Biochemist: What are the two sequences?

Structural biologist: The target is an HTH cro/C1-type domain-containing protein from Vagococcus, possibly just one domain of it: MNTAMQKINLKEFADSKNVTVRQITEGTGISESIVNSMYNTGEFDGNDIKINDILEIMDFLGIEKVSSLVPRIK

The starting binder is an antibody Fv, numbered sequentially along each chain: VH: EVQLQQSGAELVRPGASVKLSCTASGFNLRDDRLHWVKQRPEQGLEWIGRIGMLFGLTRYAPKFQDKATITADTSSNTAYLQLSSLTSEDTAVYYCTRRPTAGIIYLKYWGQGTTLTVSS VL: DIQMTQTTSSLSASLGDRVTISCRASQDIGGALNWYQQKPDGTVKLLIYYASTQASGVPSRFSGSGSGTDYSLTISNLEQEDIATYFCQQSVSVKLTFGGGTKVEIK

Structure prediction before any mutation:
Amino acid sequence: MNTAMQKINLKEFADSKNVTVRQITEGTGISESIVNSMYNTGEFDGNDIKINDILEIMDFLGIEKVSSLVPRIK
Amino acid sequence: EVQLQQSGAELVRPGASVKLSCTASGFNLRDDRLHWVKQRPEQGLEWIGRIGMLFGLTRYAPKFQDKATITADTSSNTAYLQLSSLTSEDTAVYYCTRRPTAGIIYLKYWGQGTTLTVSS
Amino acid sequence: DIQMTQTTSSLSASLGDRVTISCRASQDIGGALNWYQQKPDGTVKLLIYYASTQASGVPSRFSGSGSGTDYSLTISNLEQEDIATYFCQQSVSVKLTFGGGTKVEIK
Repeated sequence: MNTAMQKINLKEFADSKNVTVRQITEGTGISESIVNSMYNTGEFDGNDIKINDILEIMDFLGIEKVSSLVPRIK
Repeated sequence: EVQLQQSGAELVRPGASVKLSCTASGFNLRDDRLHWVKQRPEQGLEWIGRIGMLFGLTRYAPKFQDKATITADTSSNTAYLQLSSLTSEDTAVYYCTRRPTAGIIYLKYWGQGTTLTVSS
Repeated sequence: DIQMTQTTSSLSASLGDRVTISCRASQDIGGALNWYQQKPDGTVKLLIYYASTQASGVPSRFSGSGSGTDYSLTISNLEQEDIATYFCQQSVSVKLTFGGGTKVEIK
């Protein structure tokens, strides 16, 4: 199966709430390197991220719709 | 104003289970994270775990993974702490506490505490 | 796990004294340090967050300082209502941990 890079709007949500990469790491338990990569590139490798990681980000930032964070997911 | 009201004191026997409650007013639990904290007599505070209300995501301190179950009912704005197989070590005051808003990791609002006594 | 140590478990001071309570983390916590007050009746209140930011409604005599592993809470002018136990707490990891507490009494 091919690696699939997915768009993620993490920077938009983090910036709008004045939340840093470190605070997201602290609030979600996701490694700082992974959070930092998503923030700076606007993408994630589907093989590196589990669905619970996405849900933890949404829970921490109060994001109700997954499509707002990861547009390709319906 | 945000308030957390906890259920009343409990006196239970060893081996039983108990379910403590924490009801929020002044905010919608939907995007909340709620934490439970234990305090034994003359001892410090221990974090038990938390629940995130959007997706029911829980995390527990390792020592409480087999002792505690945290649940919530957003329709009643209530979170619960269930403690199983009670022993004298579970005698403590239990607090619920929460963050002020999404994207914050410090705890601002605290319930009044619930005293649990486990006695034969 | 990150251990939080308050080496002074109890202290006595006079009204009007400047009181300093210390808290040490087992590793660098980058200022992710909060202070709580627990009154004798069990009531818990946030005083300071992010090491030095005063929570709303907290008297100006309470201040926090520190960085890295070493943090402190200062009460600049001790008052009767400040009789309480003070806890530090780190929030760097998803597993939160508290210091053992420092009980403040009036001489």

Biochemist: Where does it sit?

Structural biologist: On a largely helical surface, where the target offers acidic E26, E56, D59 and E64 alongside hydrophobic L55, M58, F60 and L61. All structures and outcomes here are model predictions, untested by experiment.

Biochemist: Take heavy R to Q at position 33 with F to L at 55.

Structural biologist: That mutant underperforms in silico. Heavy R33, in CDR-H1, forms salt bridges with target E56 and D59, hydrogen-bonds to the G27 backbone and rests against F60. Neutral glutamine manages only a hydrogen bond to D59. In CDR-H2, the smaller leucine keeps target D59 but loses L55 and M58. Heavy R50 gains a salt bridge to D59, apparently too little compensation.

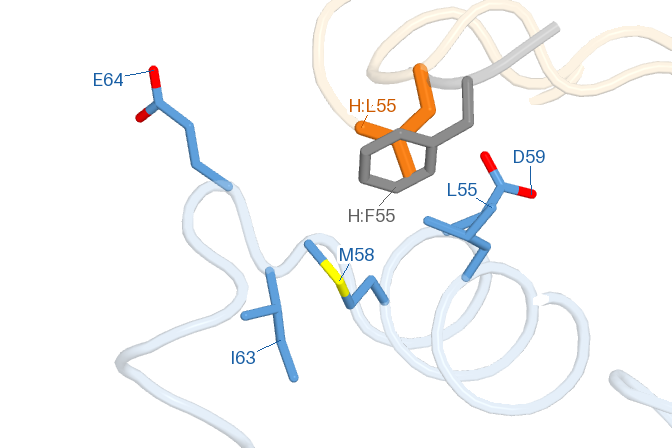
Heavy F to L at position 55 near target L55, M58 and D59, with the old side chain gray, the new orange and target residues blue. Throughout, dashed lines are the polar contacts of just the one model drawn; the description keeps to bonds found in a majority of the models.

Biochemist: What about heavy R to N at position 99 and G to M at 103?

Structural biologist: The predicted effect is strongly negative, with no reliable placement on the target. Both original CDR-H3 residues hydrogen-bond to the target's backbone, R99 at D59 and F60, and G103 at F60. Asparagine may be too short, or methionine may disturb the loop.

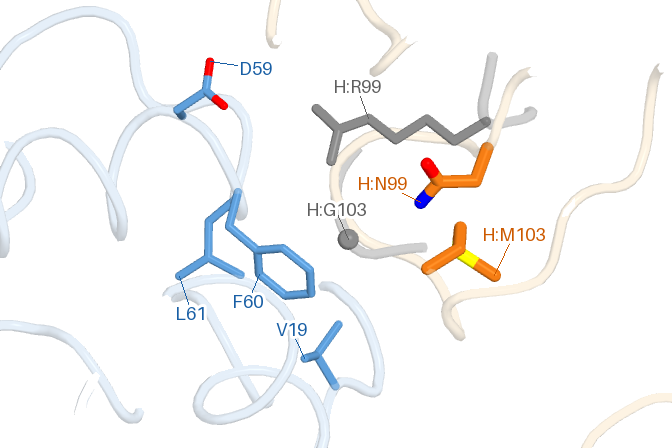
Heavy R to N at position 99 and G to M at 103, with target D59, F60 and L61.

Biochemist: And heavy L to R at position 54, with light V to H at 92?

Structural biologist: This is a far better predicted binder and becomes the working design. Heavy position 54 moves from target G62 to lie against E64, although heavy R30 loses its salt bridge there. In CDR-L3, valine only grazes target R22 and E26, whereas histidine hydrogen-bonds to E26. Both substitutions plausibly suit their acidic neighbours, but their contributions cannot be separated.

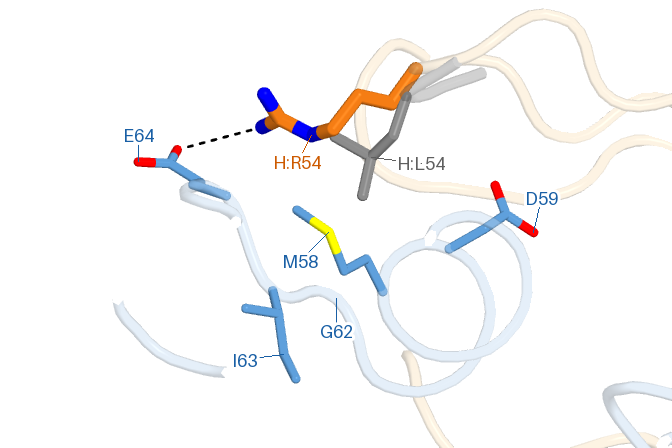
Heavy L to R at position 54, with target G62 and E64.

Biochemist: Next, heavy R to L at position 33 and R to K at 54, plus light S to R at 91?

Structural biologist: It falls far below the working design in silico. Heavy L33 merely leans on target D59, giving up arginine's polar network, which is the likeliest cost. Heavy K54 still meets target E64 and forms a salt bridge, while light R91, like serine, hardly reaches E26.

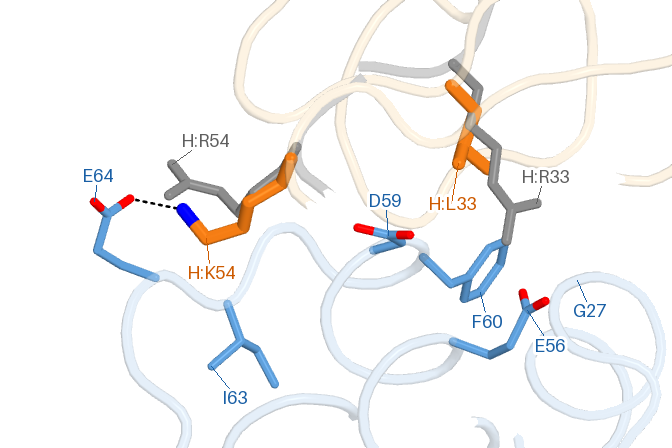
Heavy R to L at position 33 and R to K at 54, with target E56, D59 and E64.

Biochemist: Suppose heavy R goes to N at position 54, light G to Q at 30, and light H to Y at 92.

Structural biologist: That gives a much poorer predicted binder. Heavy N54 only skims the area around target E64, and light Y92 loses the hydrogen bond to E26. Light Q30 adds packing and hydrogen bonding with target R22, and heavy R30 recovers E64, but these gains seem outweighed.

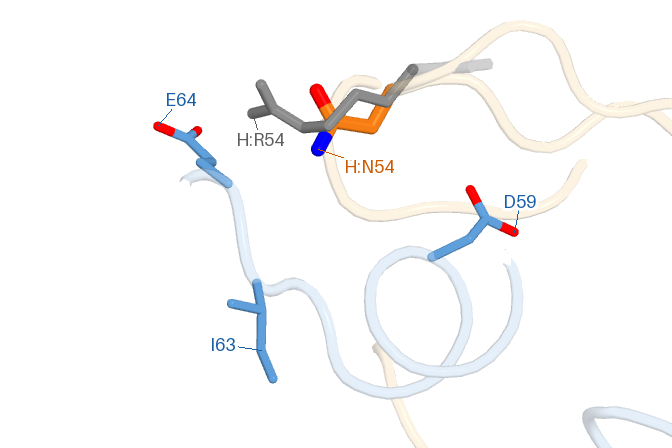
Heavy R to N at position 54, with target D59, I63 and E64.

Biochemist: How about heavy F to Y at position 55 and R to W at 99, with light V to H at 94?

Structural biologist: It underperforms badly in silico, and its docking is uncertain. Tyrosine puts a hydroxyl on the ring that meets target L55 and M58, tryptophan removes the arginine bonding to the target's backbone, and histidine replaces the valine against target T28. Any could be responsible.

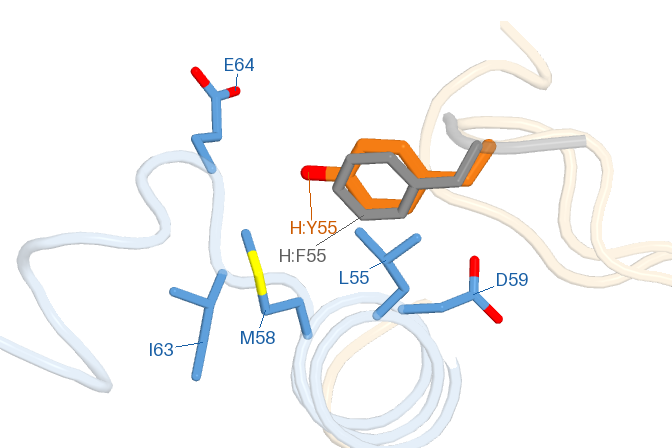
Heavy F to Y at position 55, with target L55, M58 and D59.

Biochemist: Heavy M to K at position 53, G to V at 103 and I to R at 104?

Structural biologist: Predicted binding is far poorer, and no dependable complex emerges. Heavy M53 and I104 only brush target D59 and F60, respectively. I suspect branched valine hinders the close backbone approach that glycine makes to F60, though the added charges could also matter.

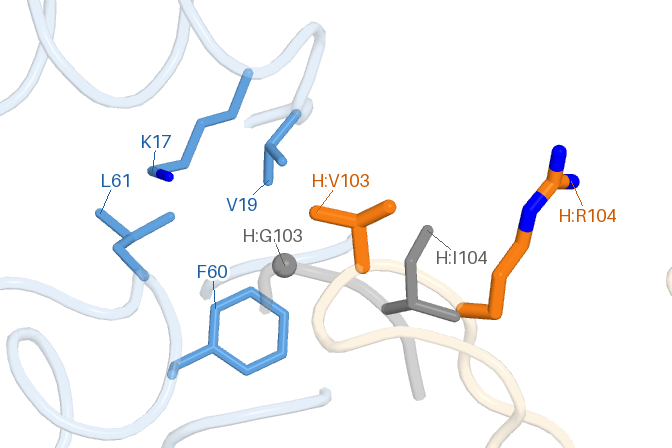
Heavy G to V at position 103 and I to R at 104, with target V19, F60 and L61.

Biochemist: What happens with heavy R to L at position 50 and F to L at 55, plus light H to Y at 92?

Structural biologist: The predicted effect is heavily negative. Heavy position 50 loses its salt bridge to target E56, and heavy 55 again loses target L55 and M58. Light Y92 trades the hydrogen bond to target E26 for packing on R22. Heavy R30 regains E64, yet the losses probably dominate.

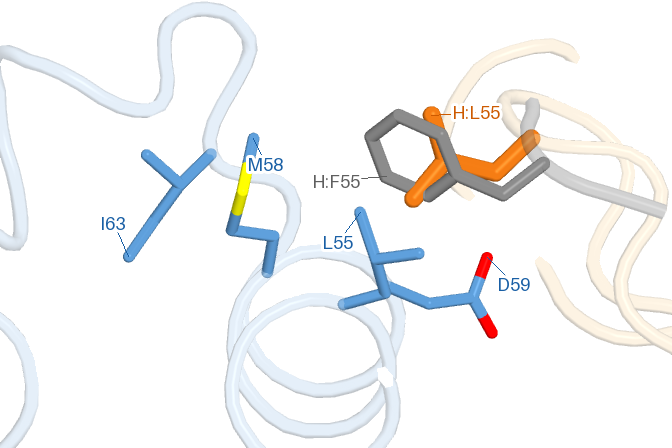
Heavy F to L at position 55, with target L55, M58 and D59.

Biochemist: Consider heavy G to S at position 103 and I to L at 105.

Structural biologist: Although both are modest substitutions, the mutant is a far poorer predicted binder, without a trustworthy pose. Heavy I105 lies against target E26 and F60, near the backbone bond from heavy G103. Even serine may disturb that fit, but this pair alone cannot assign blame.

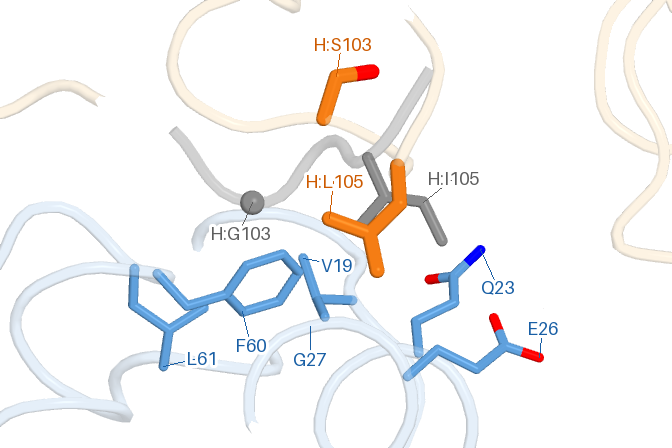
Heavy G to S at position 103 and I to L at 105, overlaid on the earlier design's pose, with target E26 and F60.

Biochemist: And heavy R to H at position 50 and L to M at 57, with light A to R at 32?

Structural biologist: It underperforms by a wide margin in silico. Heavy H50, shorter and mostly neutral, loses target E56, as leucine does. Heavy M57 keeps target E56 but exchanges L55 for N52. Light R32 makes only glancing contacts, and light V94 slips from target T28 to G27. The missing salt bridge is a plausible cause.

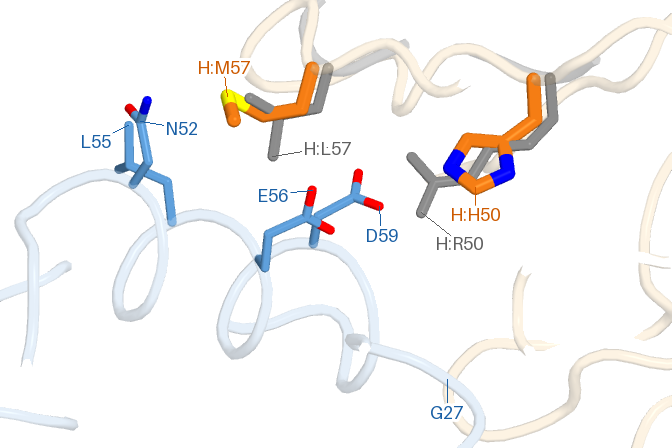
Heavy R to H at position 50 and L to M at 57, with target N52, L55 and E56.

Biochemist: What of heavy R to Y at position 59, with light Y to F at 50 and S to M at 93?

Structural biologist: Predicted binding is much poorer, and the placement unreliable. Heavy R59 bonds to target E56 and the T28 backbone, and tyrosine lacks its charge. Light F50 lacks the hydroxyl for bonding to target Q23, while light S93 has little contact to lose.

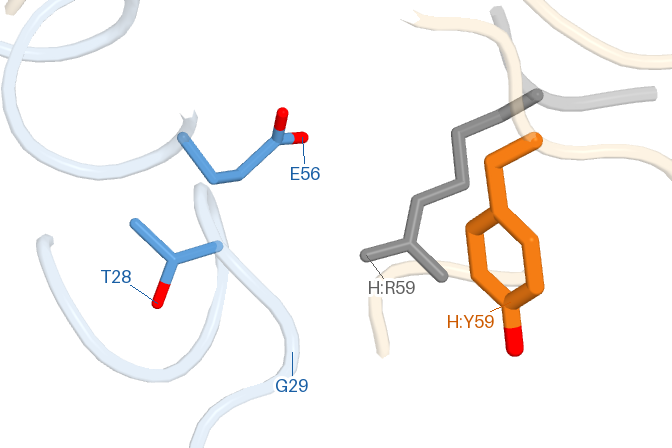
Heavy R to Y at position 59, with target T28, G29 and E56.

Biochemist: Heavy G to K at position 52 and R to K at 54?

Structural biologist: The predicted effect is sharply negative, with no convincing arrangement. Heavy K54 can reach target E64 in an earlier mutant, so suspicion falls on replacing heavy G52, which scarcely touches target D59 but may help shape CDR-H2.

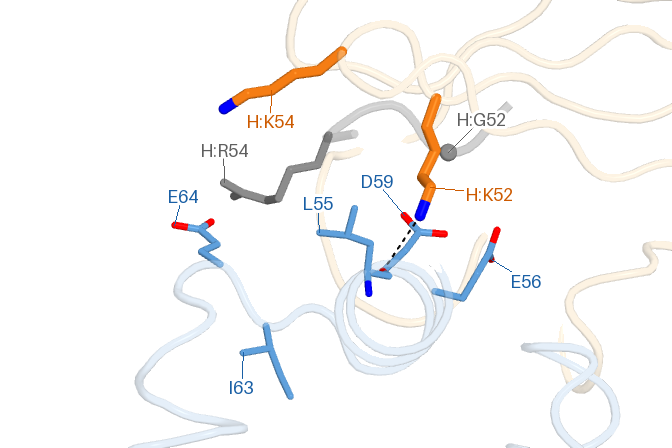
Heavy G to K at position 52 and R to K at 54, with target E56, D59 and E64.

Biochemist: Then heavy G to L at position 52 and G to I at 103, plus light S to Y at 93?

Structural biologist: This is a much poorer predicted binder. Heavy L52 presses on target D59, and heavy I103 swaps the backbone bond to F60 for packing. Light Y93 finds no stable partner. Heavy R54 gains bonds to the target's backbone and heavy L57 reaches N52, but heavy R33 loses G27, E56 and F60. The added bulk seems to displace that arginine.

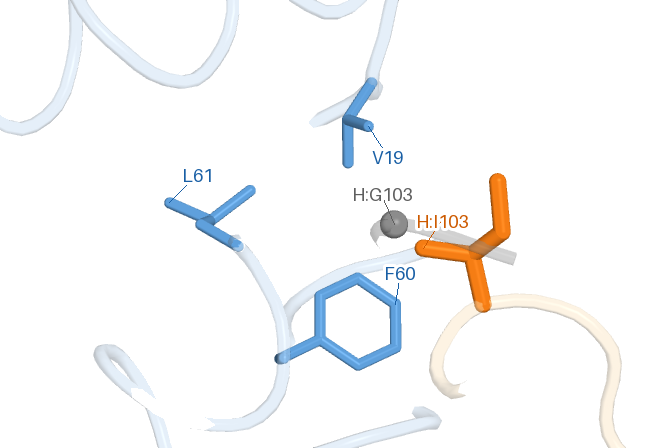
Heavy G to I at position 103, with target V19, F60 and L61.

Biochemist: How does heavy R to W at position 99 fare with light V to P at 94?

Structural biologist: It greatly underperforms in silico. Heavy W99 has no lasting target contact, so arginine's bonds to the D59 and F60 backbone vanish, a likely cost. Light P94 shifts from target T28 to G29, and heavy R30 regains E64.

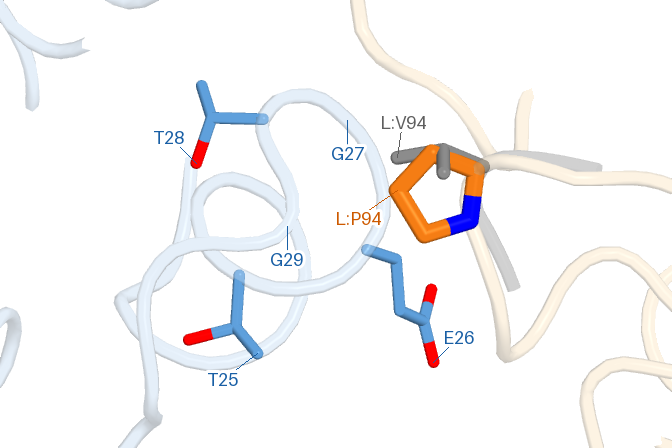
Light V to P at position 94, with target T28 and G29.

Biochemist: And heavy T to L at position 101 and I to L at 105, with light G to R at 30?

Structural biologist: It outperforms the working design in silico and replaces it. Heavy L105 keeps target E26 and F60 and adds Q23, suggesting serine was the trouble in its earlier pairing. Light R30 exchanges a backbone hydrogen bond to target R22 for packing, despite their like charges, and gains a salt bridge to E32. Light Y50 loses its bond to target Q23. Heavy position 101 makes no steady contact either way, so contacts cannot explain any part it plays.

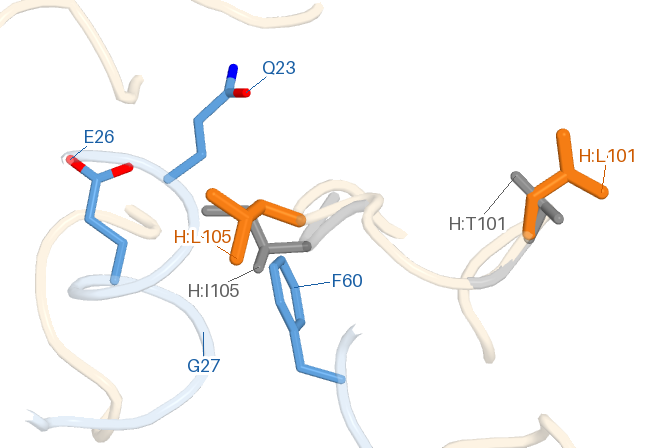
Heavy T to L at position 101 and I to L at 105, with target Q23, E26 and F60.

Biochemist: Which design is best overall?

Structural biologist: That one, a far better predicted binder than the start, with a confidently modelled interface. It carries heavy R54, L101 and L105, and light R30 and H92: VH: EVQLQQSGAELVRPGASVKLSCTASGFNLRDDRLHWVKQRPEQGLEWIGRIGMRFGLTRYAPKFQDKATITADTSSNTAYLQLSSLTSEDTAVYYCTRRPLAGILYLKYWGQGTTLTVSS VL: DIQMTQTTSSLSASLGDRVTISCRASQDIRGALNWYQQKPDGTVKLLIYYASTQASGVPSRFSGSGSGTDYSLTISNLEQEDIATYFCQQSHSVKLTFGGGTKVEIK

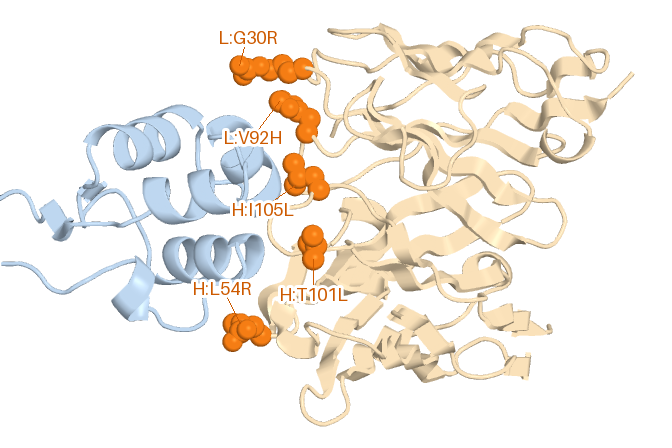
The final complex, with target pale blue, binder pale orange and side chains differing from the start as orange spheres.

Biochemist: So what does this target want?

Structural biologist: The predictions favor long, positive side chains around its acids: heavy R33, R50 and R59 at target E56, heavy R33 also at D59, heavy R54 at E64 and light R30 at E32. They favor heavy R99 and G103 bonding to the target's backbone around F60, and a hydrogen-bonding partner such as light H92 for E26. Hydrophobic support comes from heavy F55 and L57 at target L55, heavy A102 at L61, heavy L105 at F60 and light V94 at T28.

They argue against neutralizing those heavy-chain arginines, shrinking heavy F55, putting tyrosine at light 92 or enlarging heavy G52 and G103. Since every mutant combines substitutions, each preference remains an inference.